# Side-chain choices for a minibinder against SsgB

The binder covers a mixed surface on SsgB, a sporulation-specific cell division protein from Kitasatospora: a strand rich in aromatic residues, the loops nearby, and a largely hydrophobic helical stretch at the C-terminus. Every structure and outcome below is computed rather than measured, so real binding may differ.

Target sequence: MPGFTALDTTARLPYSSHPHLPVRAQFRFDAELPYGVCLVLGPDGVEDGAVTWYFARELLNDGCYGPAGQGDVRVAPGRRGEIRVTLCSRTDQAVLSLPAADVVAFLHDSYVLVPPGTESDWLDLDAALARITA

Starting binder, 65 residues: EKITYELLGKPKVSEQSQEFSKFLFPLRRTIETKDGETKESTVHLLSTTYMKGNKLEQDISLIDN

Computed backbone of the complex, before any changes:
Amino acid sequence: MPGFTALDTTARLPYSSHPHLPVRAQFRFDAELPYGVCLVLGPDGVEDGAVTWYFARELLNDGCYGPAGQGDVRVAPGRRGEIRVTLCSRTDQAVLSLPAADVVAFLHDSYVLVPPGTESDWLDLDAALARITA
Amino acid sequence: EKITYELLGKPKVSEQSQEFSKFLFPLRRTIETKDGETKESTVHLLSTTYMKGNKLEQDISLIDN
């Protein structure tokens, strides 16, 4: 039984030079890393040309209902039907606009795999500590 | 002596940057000595998740106050 889900969506960069240009995006969730999600941005050559961000699932969820995050990843409700994701790199900042329905659907799919509040059931504390204390 | 760890609650995000996400897991550490005495303390498991190439990697360390 796979502990993985992904959802393809389309981002726009409203403060870029091409604010209406669609950019392919994919959210990913792995039950073995149940506290976080991946956001992958890029059109082609996923391994070579893609930009990947990893951040808390709780941050993504909270951002659907109000501004969330204080670091390099911030999520907030945007204009009607949209979620805004702000990504800060060392040299640049990007503001993404994503369909809210897609973000909510992805979170729902991730919650089917690992319900909120049950993430610790996937954490093998003894195995993690054995790697540190050996 | 015998040492055991118990998760006390959900993790907190201690740091979020482009390069990594850091989660702190609160743990109760119980040390049972040979005399049968028990000592308890709170420690944290630091999980740092980051991208190495196109793969997610996770480093884990124990933070003892």
């Amino acid at each position: 039984m796979p502990g993985f889900t992904a959802l393809d969506t389309t981002a726009r960069l409203p403060y870029s030079s091409h604010p209406h240009l669609p950019v392919r995006a994919q959210f990913r969730f792995d039950a073995e890393l149940p506290y976080g999600v991946c956001l992958v941005l890029g059109p082609d050559g996923v391994e070579d040309g893609a930009v990947t961000w990893y951040f808390a699932r709780e941050l993504l969820n909270d951002g659907c209902y109000g501004p969330a995050g204080q670091g390099d990843v911030r999520v907030a409700p945007g204009r009607r039907g949209e979620i805004r994701v702000t990504l800060c790199s060392r040299t640049d900042q990007a503001v993404l606009s994503l369909p809210a329905a897609d973000v909510v659907a992805f979170l729902h799919d991730s919650y089917v795999l690992v319900p909120p509040g049950t993430e610790s059931d996937w954490l093998d504390l003894d195995a993690a500590l054995a790697r540190i204390t050996a | 002596e015998k040492i055991t760890y118990e998760l006390l609650g959900k993790p907190k995000v201690s740091e979020q940057s482009q390069e990594f996400s850091k989660f702190l897991f609160p743990l109760r550490r119980t040390i049972e000595t040979k005399d049968g005495e028990t000592k308890e303390s709170t420690v944290h498991l630091l999980s740092t998740t980051y991208m190495k190439g196109n793969k997610l990697e996770q480093d884990i360390s124990l933070i003892d106050n």

Each candidate is made from the current lead, the best design so far, and compared with it.

## 1. S17K + S61E

At first look, S17K + S61E is predicted to help binding greatly, and it becomes the current lead. Binder loop residue K17 grazes target W53 and D72, where serine grazed only D72. Binder position 61 stays at the fringe of target I132, while binder V13 gains contact with target Q70. Lysine near an aspartate may be electrostatically favorable, but these light contacts hardly explain so large a gain, and neither mutation is tested alone.

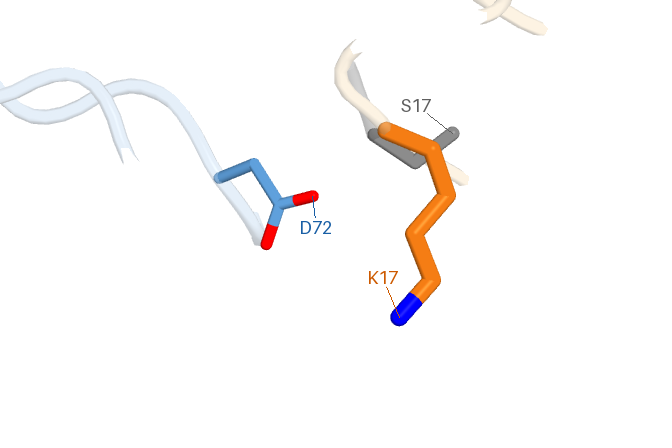
S17K beside target D72, with the old side chain gray, the new one orange and the target blue. These views use one predicted model apiece and draw its polar contacts as dashes; a bond that most other predictions lack is treated as absent in the text.

## 2. Q16A + K17L

Against SsgB, Q16A + K17L is modelled as a far worse binder than the current lead. Binder Q16, on strand 2, ordinarily hydrogen-bonds to the backbone of target Y54 and rests against target F55, Q70 and V73. The mutant cannot be placed reliably. Alanine lacks the side-chain amide and leucine removes the charge near target D72, so either could contribute.

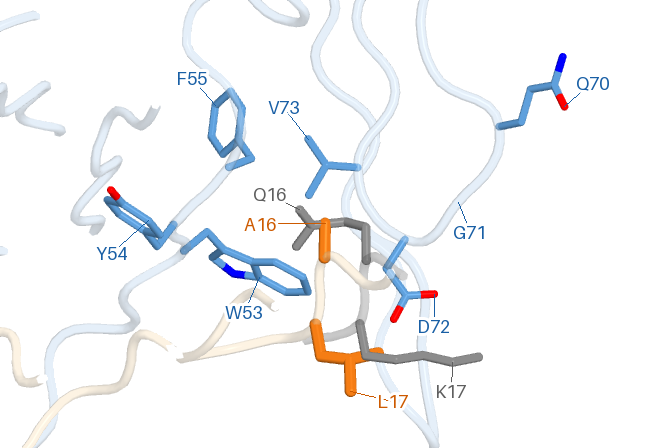
Q16A + K17L among target W53, Y54, F55, Q70, D72 and V73.

## 3. Q18K

With Q18K, the binder's predicted hold is weaker. This loop residue still leans on target W53 and adds a backbone hydrogen bond to target D72. Elsewhere, binder L27 picks up target L129, while binder V13 loses target Q70. That exchange does not clearly explain the decline.

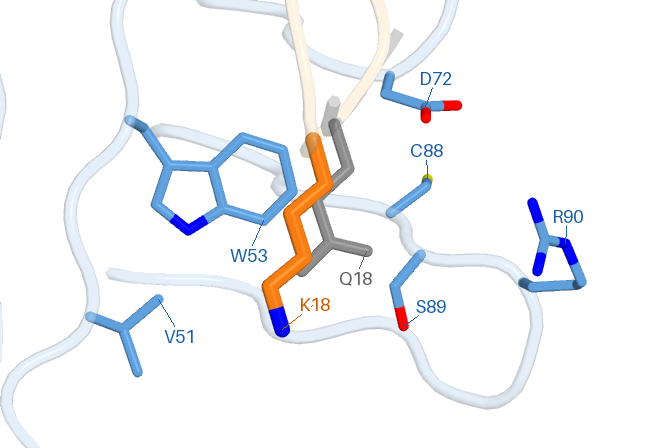
Q18K with target W53, D72, S89 and R90.

## 4. K10V + L27I

After K10V + L27I, a large loss in affinity is expected. In the current lead, binder K10 forms a salt bridge from its loop to target E58, and binder L27 on strand 3 meets target L125. No dependable binding mode emerges for the mutant. Losing the charge pair is a plausible cause, though isoleucine's different branching may also matter.

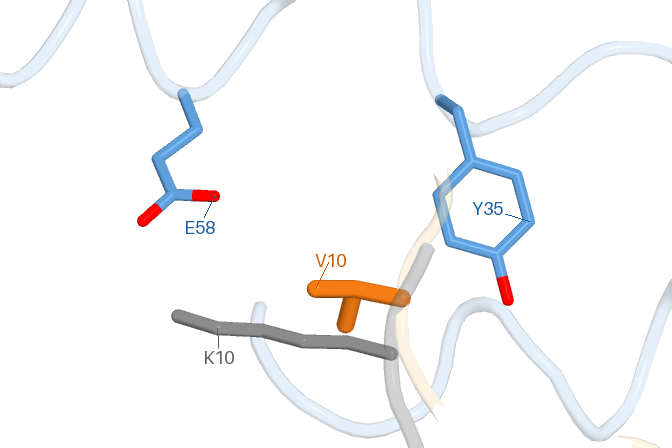
K10V beside target Y35 and E58.

## 5. T49V

T49V seems to help predicted binding and is carried forward. Both side chains sit against target Y54 from binder strand 4, and binder L56 gives up a contact with target C38. Valine keeps threonine's shape but replaces its hydroxyl with a methyl, which probably suits the aromatic ring better.

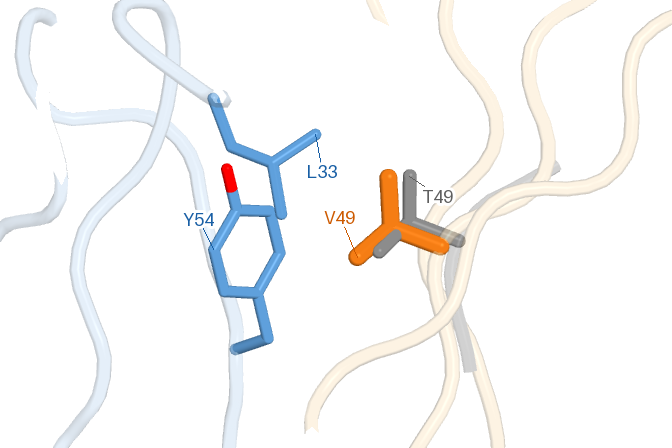
T49V with target L33 and Y54.

## 6. L45F + E61K

L45F + E61K is computed to bind about as well as the current lead, which stays. On binder strand 4, phenylalanine settles against target L125 and L129, which leucine only skimmed, and binder V49 reaches target L33. Binder position 61 remains peripheral to target I132 despite its reversed charge. Either the extra packing adds little or the mutations offset each other.

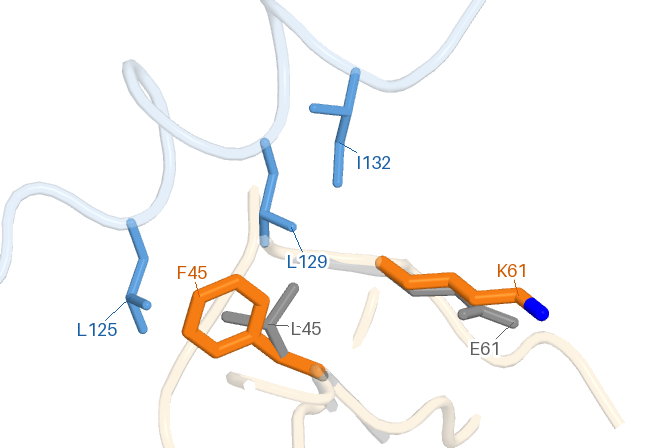
L45F + E61K near target L125, L129 and I132.

## 7. E19W + E61W

In the E19W + E61W variant, the modelled grip is far weaker. Beforehand, binder E19 and E61 only brush target R90 and I132, respectively; afterwards, the complex is too uncertain to read. Bulky rings may fit poorly at these margins, and removing binder E19 may forfeit attraction to the target arginine.

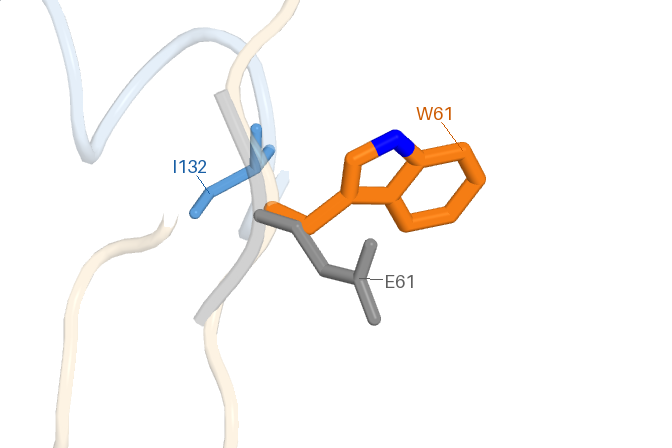
E61W next to target I132.

## 8. F23L

F23L is expected to bring a steep drop in affinity. From binder strand 3, F23 spans target Y35, Y54 and A56, whereas the leucine variant finds no convincing placement. Hydrophobicity alone appears insufficient: the two target tyrosines probably favor a broad, flat ring.

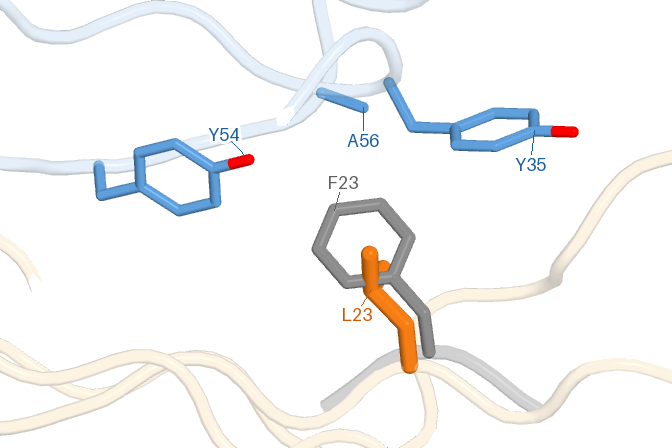
F23L with target Y35, Y54 and A56.

## 9. V49M + L62F

V49M + L62F looks very damaging to predicted binding. Binder V49 lies against target Y54 in the current lead, and binder L62 on strand 5 skims target L129 and I132. The mutant's contacts cannot be trusted. Both replacements are larger, so crowding at either site is possible.

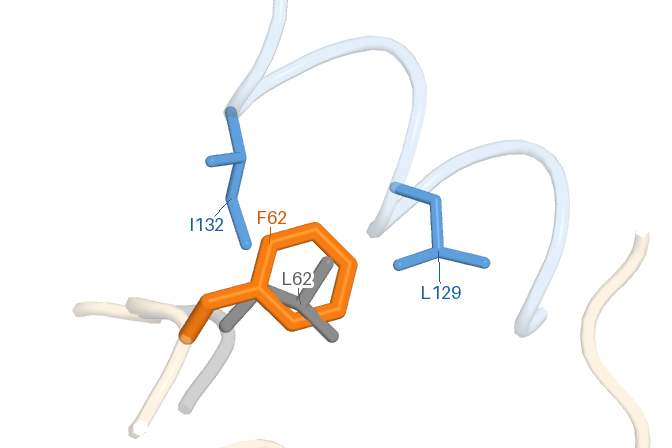
L62F near target L129 and I132.

## 10. V13S + L62I

As a partner for SsgB, V13S + L62I is predicted to be far worse than the current lead. Binder V13 on strand 2 lightly contacts target A56 and Q70, and binder L62 is similarly marginal. The mutant has no reliable docked arrangement, and such slight contacts leave the loss unexplained. Both candidates that alter binder L62 fare badly, but each carries another mutation.

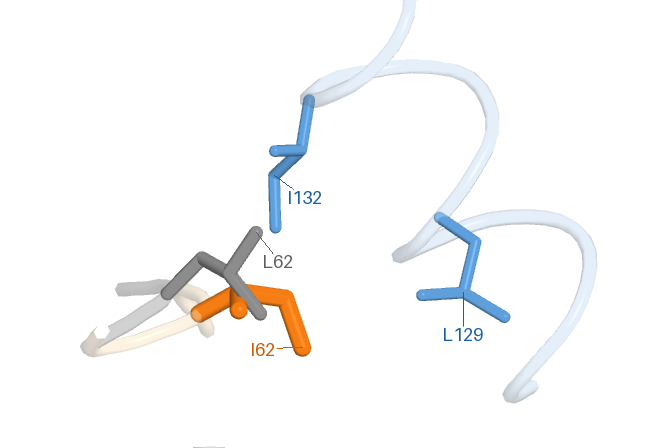
L62I near target L129 and I132.

## 11. K10Y + I60F

With K10Y + I60F, the computed hold is stronger, making this the current lead. Binder Y10 trades the salt bridge for packing against target Y35, E58 and E119, plus a hydrogen bond to E119. On binder strand 5, F60 lies against helical target residues A128, R131 and I132, which isoleucine scarcely reached.

Elsewhere, binder S21 gains a hydrogen bond to the target Y54 backbone, binder V49 meets target L33, and binder Q58 makes a backbone hydrogen bond to target R131. Both rings plausibly cover underused surface, but their contributions cannot be separated.

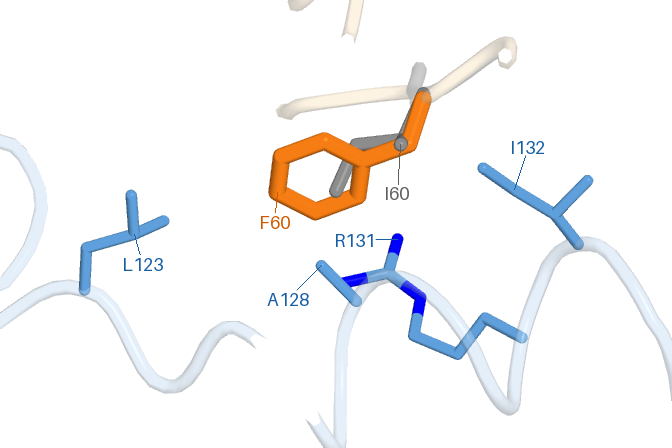
I60F with target L123, A128, R131 and I132.

## 12. Q18D

After Q18D, affinity is predicted to fall. Binder D18 keeps target W53, adds target S89 and makes a backbone hydrogen bond to target D72, but also brings its negative charge close to that aspartate. Binder V13 and Q16 both lose target Q70. Repulsion may contribute, yet lysine also loses here, suggesting that neutral glutamine better preserves the local arrangement.

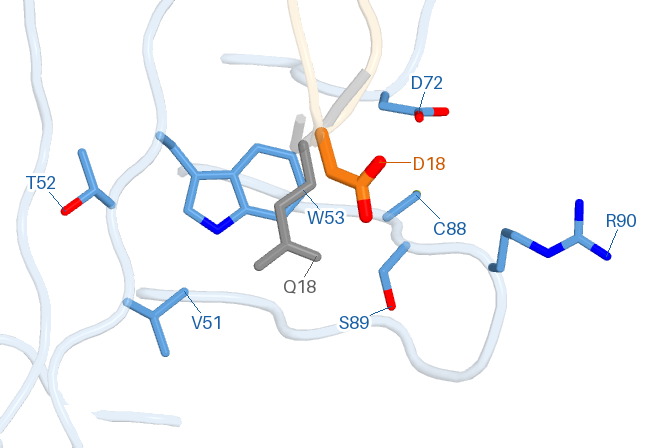
Q18D among target W53, D72, S89 and R90.

## 13. K17S + S21A

The quick read on K17S + S21A is a large predicted setback for binding. In the current lead, binder K17 forms a salt bridge with target D72, which serine merely brushes. On binder strand 3, A21 touches target Y54 but loses serine's hydrogen bond to its backbone. Binder V13 and Q16 also let go of target Q70. The two missing polar links probably matter, in unknown proportions.

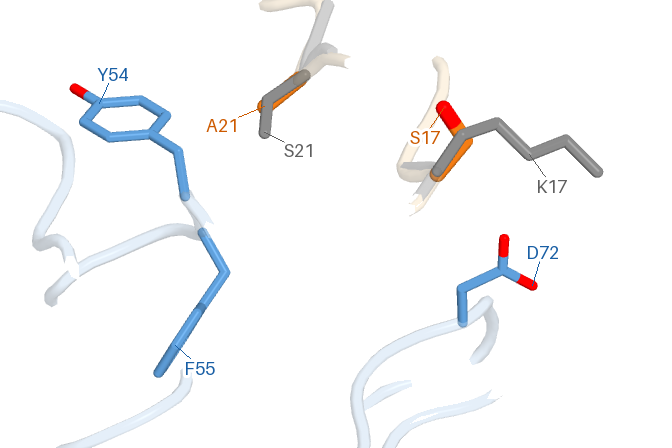
K17S + S21A with target Y54, F55 and D72.

## 14. K17I + L56W

K17I + L56W is modelled as a much poorer binder than the current lead. Binder I17 touches target D72 but cannot pair with its charge. On binder strand 5, L56 contacts target L33 and Y54; tryptophan keeps Y54 and exchanges L33 for target C38, T52 and W53. Binder V49 loses target L33 too. The wider contact may come at the expense of fit, although the lost salt bridge confounds this reading.

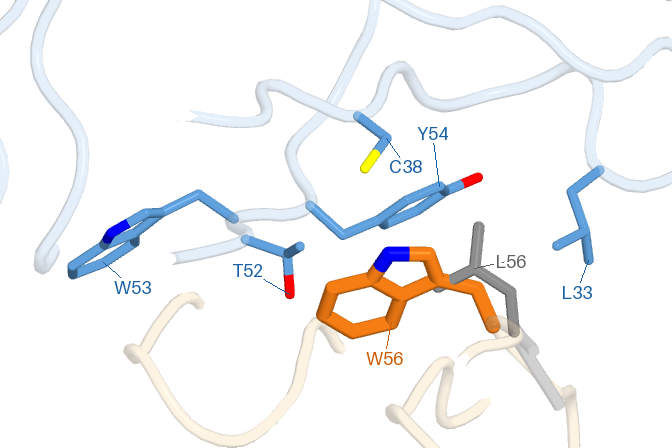
L56W among target L33, C38, T52, W53 and Y54.

## 15. P11L + L56W

In the P11L + L56W variant, the predicted hold is much weaker. Binder loop position 11 retains target Y35, but binder Y10 loses it, and binder W56 again leaves target L33. Binder Q16 shifts its hydrogen bond from the backbone of target Y54 to that of target A56. A second loss casts suspicion on tryptophan, though removing proline could also loosen the loop.

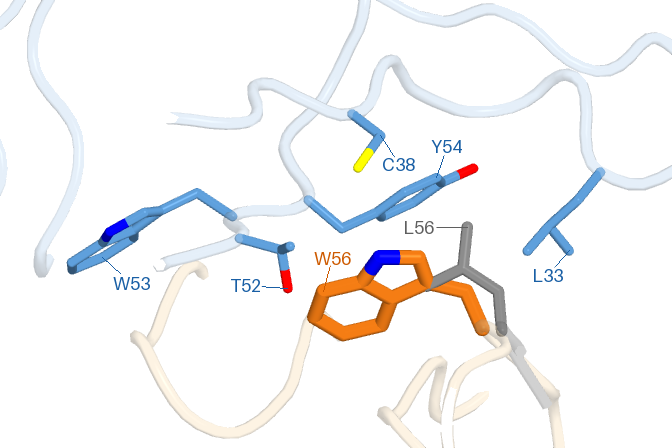
L56W with target L33, C38, T52, W53 and Y54.

## 16. Q16M

After Q16M, the binder is expected to lose a great deal of affinity. Methionine keeps target F55 and V73 and adds target L59, but loses target Q70 and the hydrogen bonds to the backbones of target Y54 and D72. As a lone mutation, it suggests that nonpolar packing cannot replace glutamine's polar anchoring, consistent with the alanine-containing candidate.

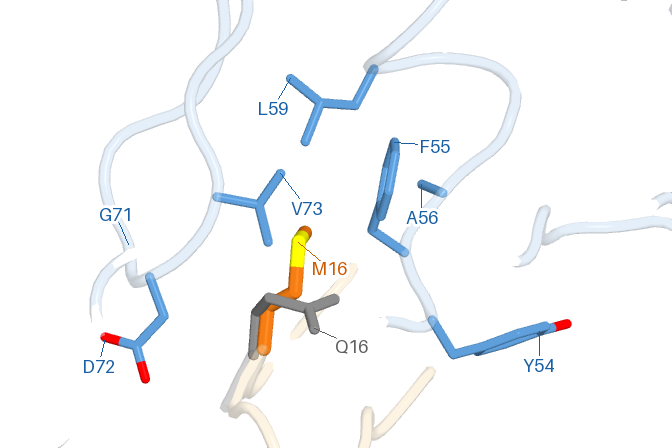
Q16M among target Y54, F55, L59, D72 and V73.

## The best design and what SsgB favors

Candidate 11 is the overall best, with far better predicted binding than the start. It carries K10Y + S17K + T49V + I60F + S61E.

Final sequence: EKITYELLGYPKVSEQKQEFSKFLFPLRRTIETKDGETKESTVHLLSTVYMKGNKLEQDFELIDN

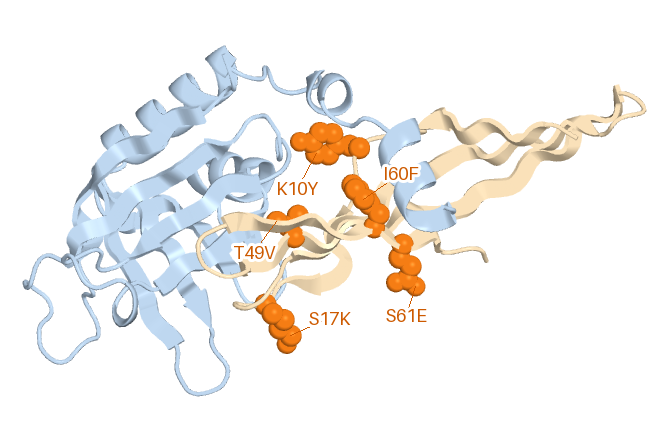
The whole final complex, with the target pale blue, the binder pale orange and side chains that differ from the start as orange spheres.

The predictions favor polar anchors around the target's aromatic strand and neighboring loops. Binder Q16 and S21 hydrogen-bond to the target Y54 backbone, neutral binder Q18 rests on target W53, and binder K17 and E19 pair with target D72 and R90, respectively.

For packing, they favor aromatic binder F23 across target Y35 and Y54, with compact, nonpolar binder V49 and L56 against target L33 and Y54. Two more binder rings are favored together: Y10 by target Y35 and E119, and F60 on the target's C-terminal helix. Binder Y5, F25 and L27 cover target leucines but are never varied.

Single mutations give the clearest guidance for the binder: avoid methionine at 16, a charge of either sign at 18 and leucine at 23, and prefer valine to threonine at 49. Paired mutations argue more tentatively against tryptophan at 56, replacing L62, or removing the positive charge at 17. In these predictions, the right shape and polar partners count for more than simply touching more of the target.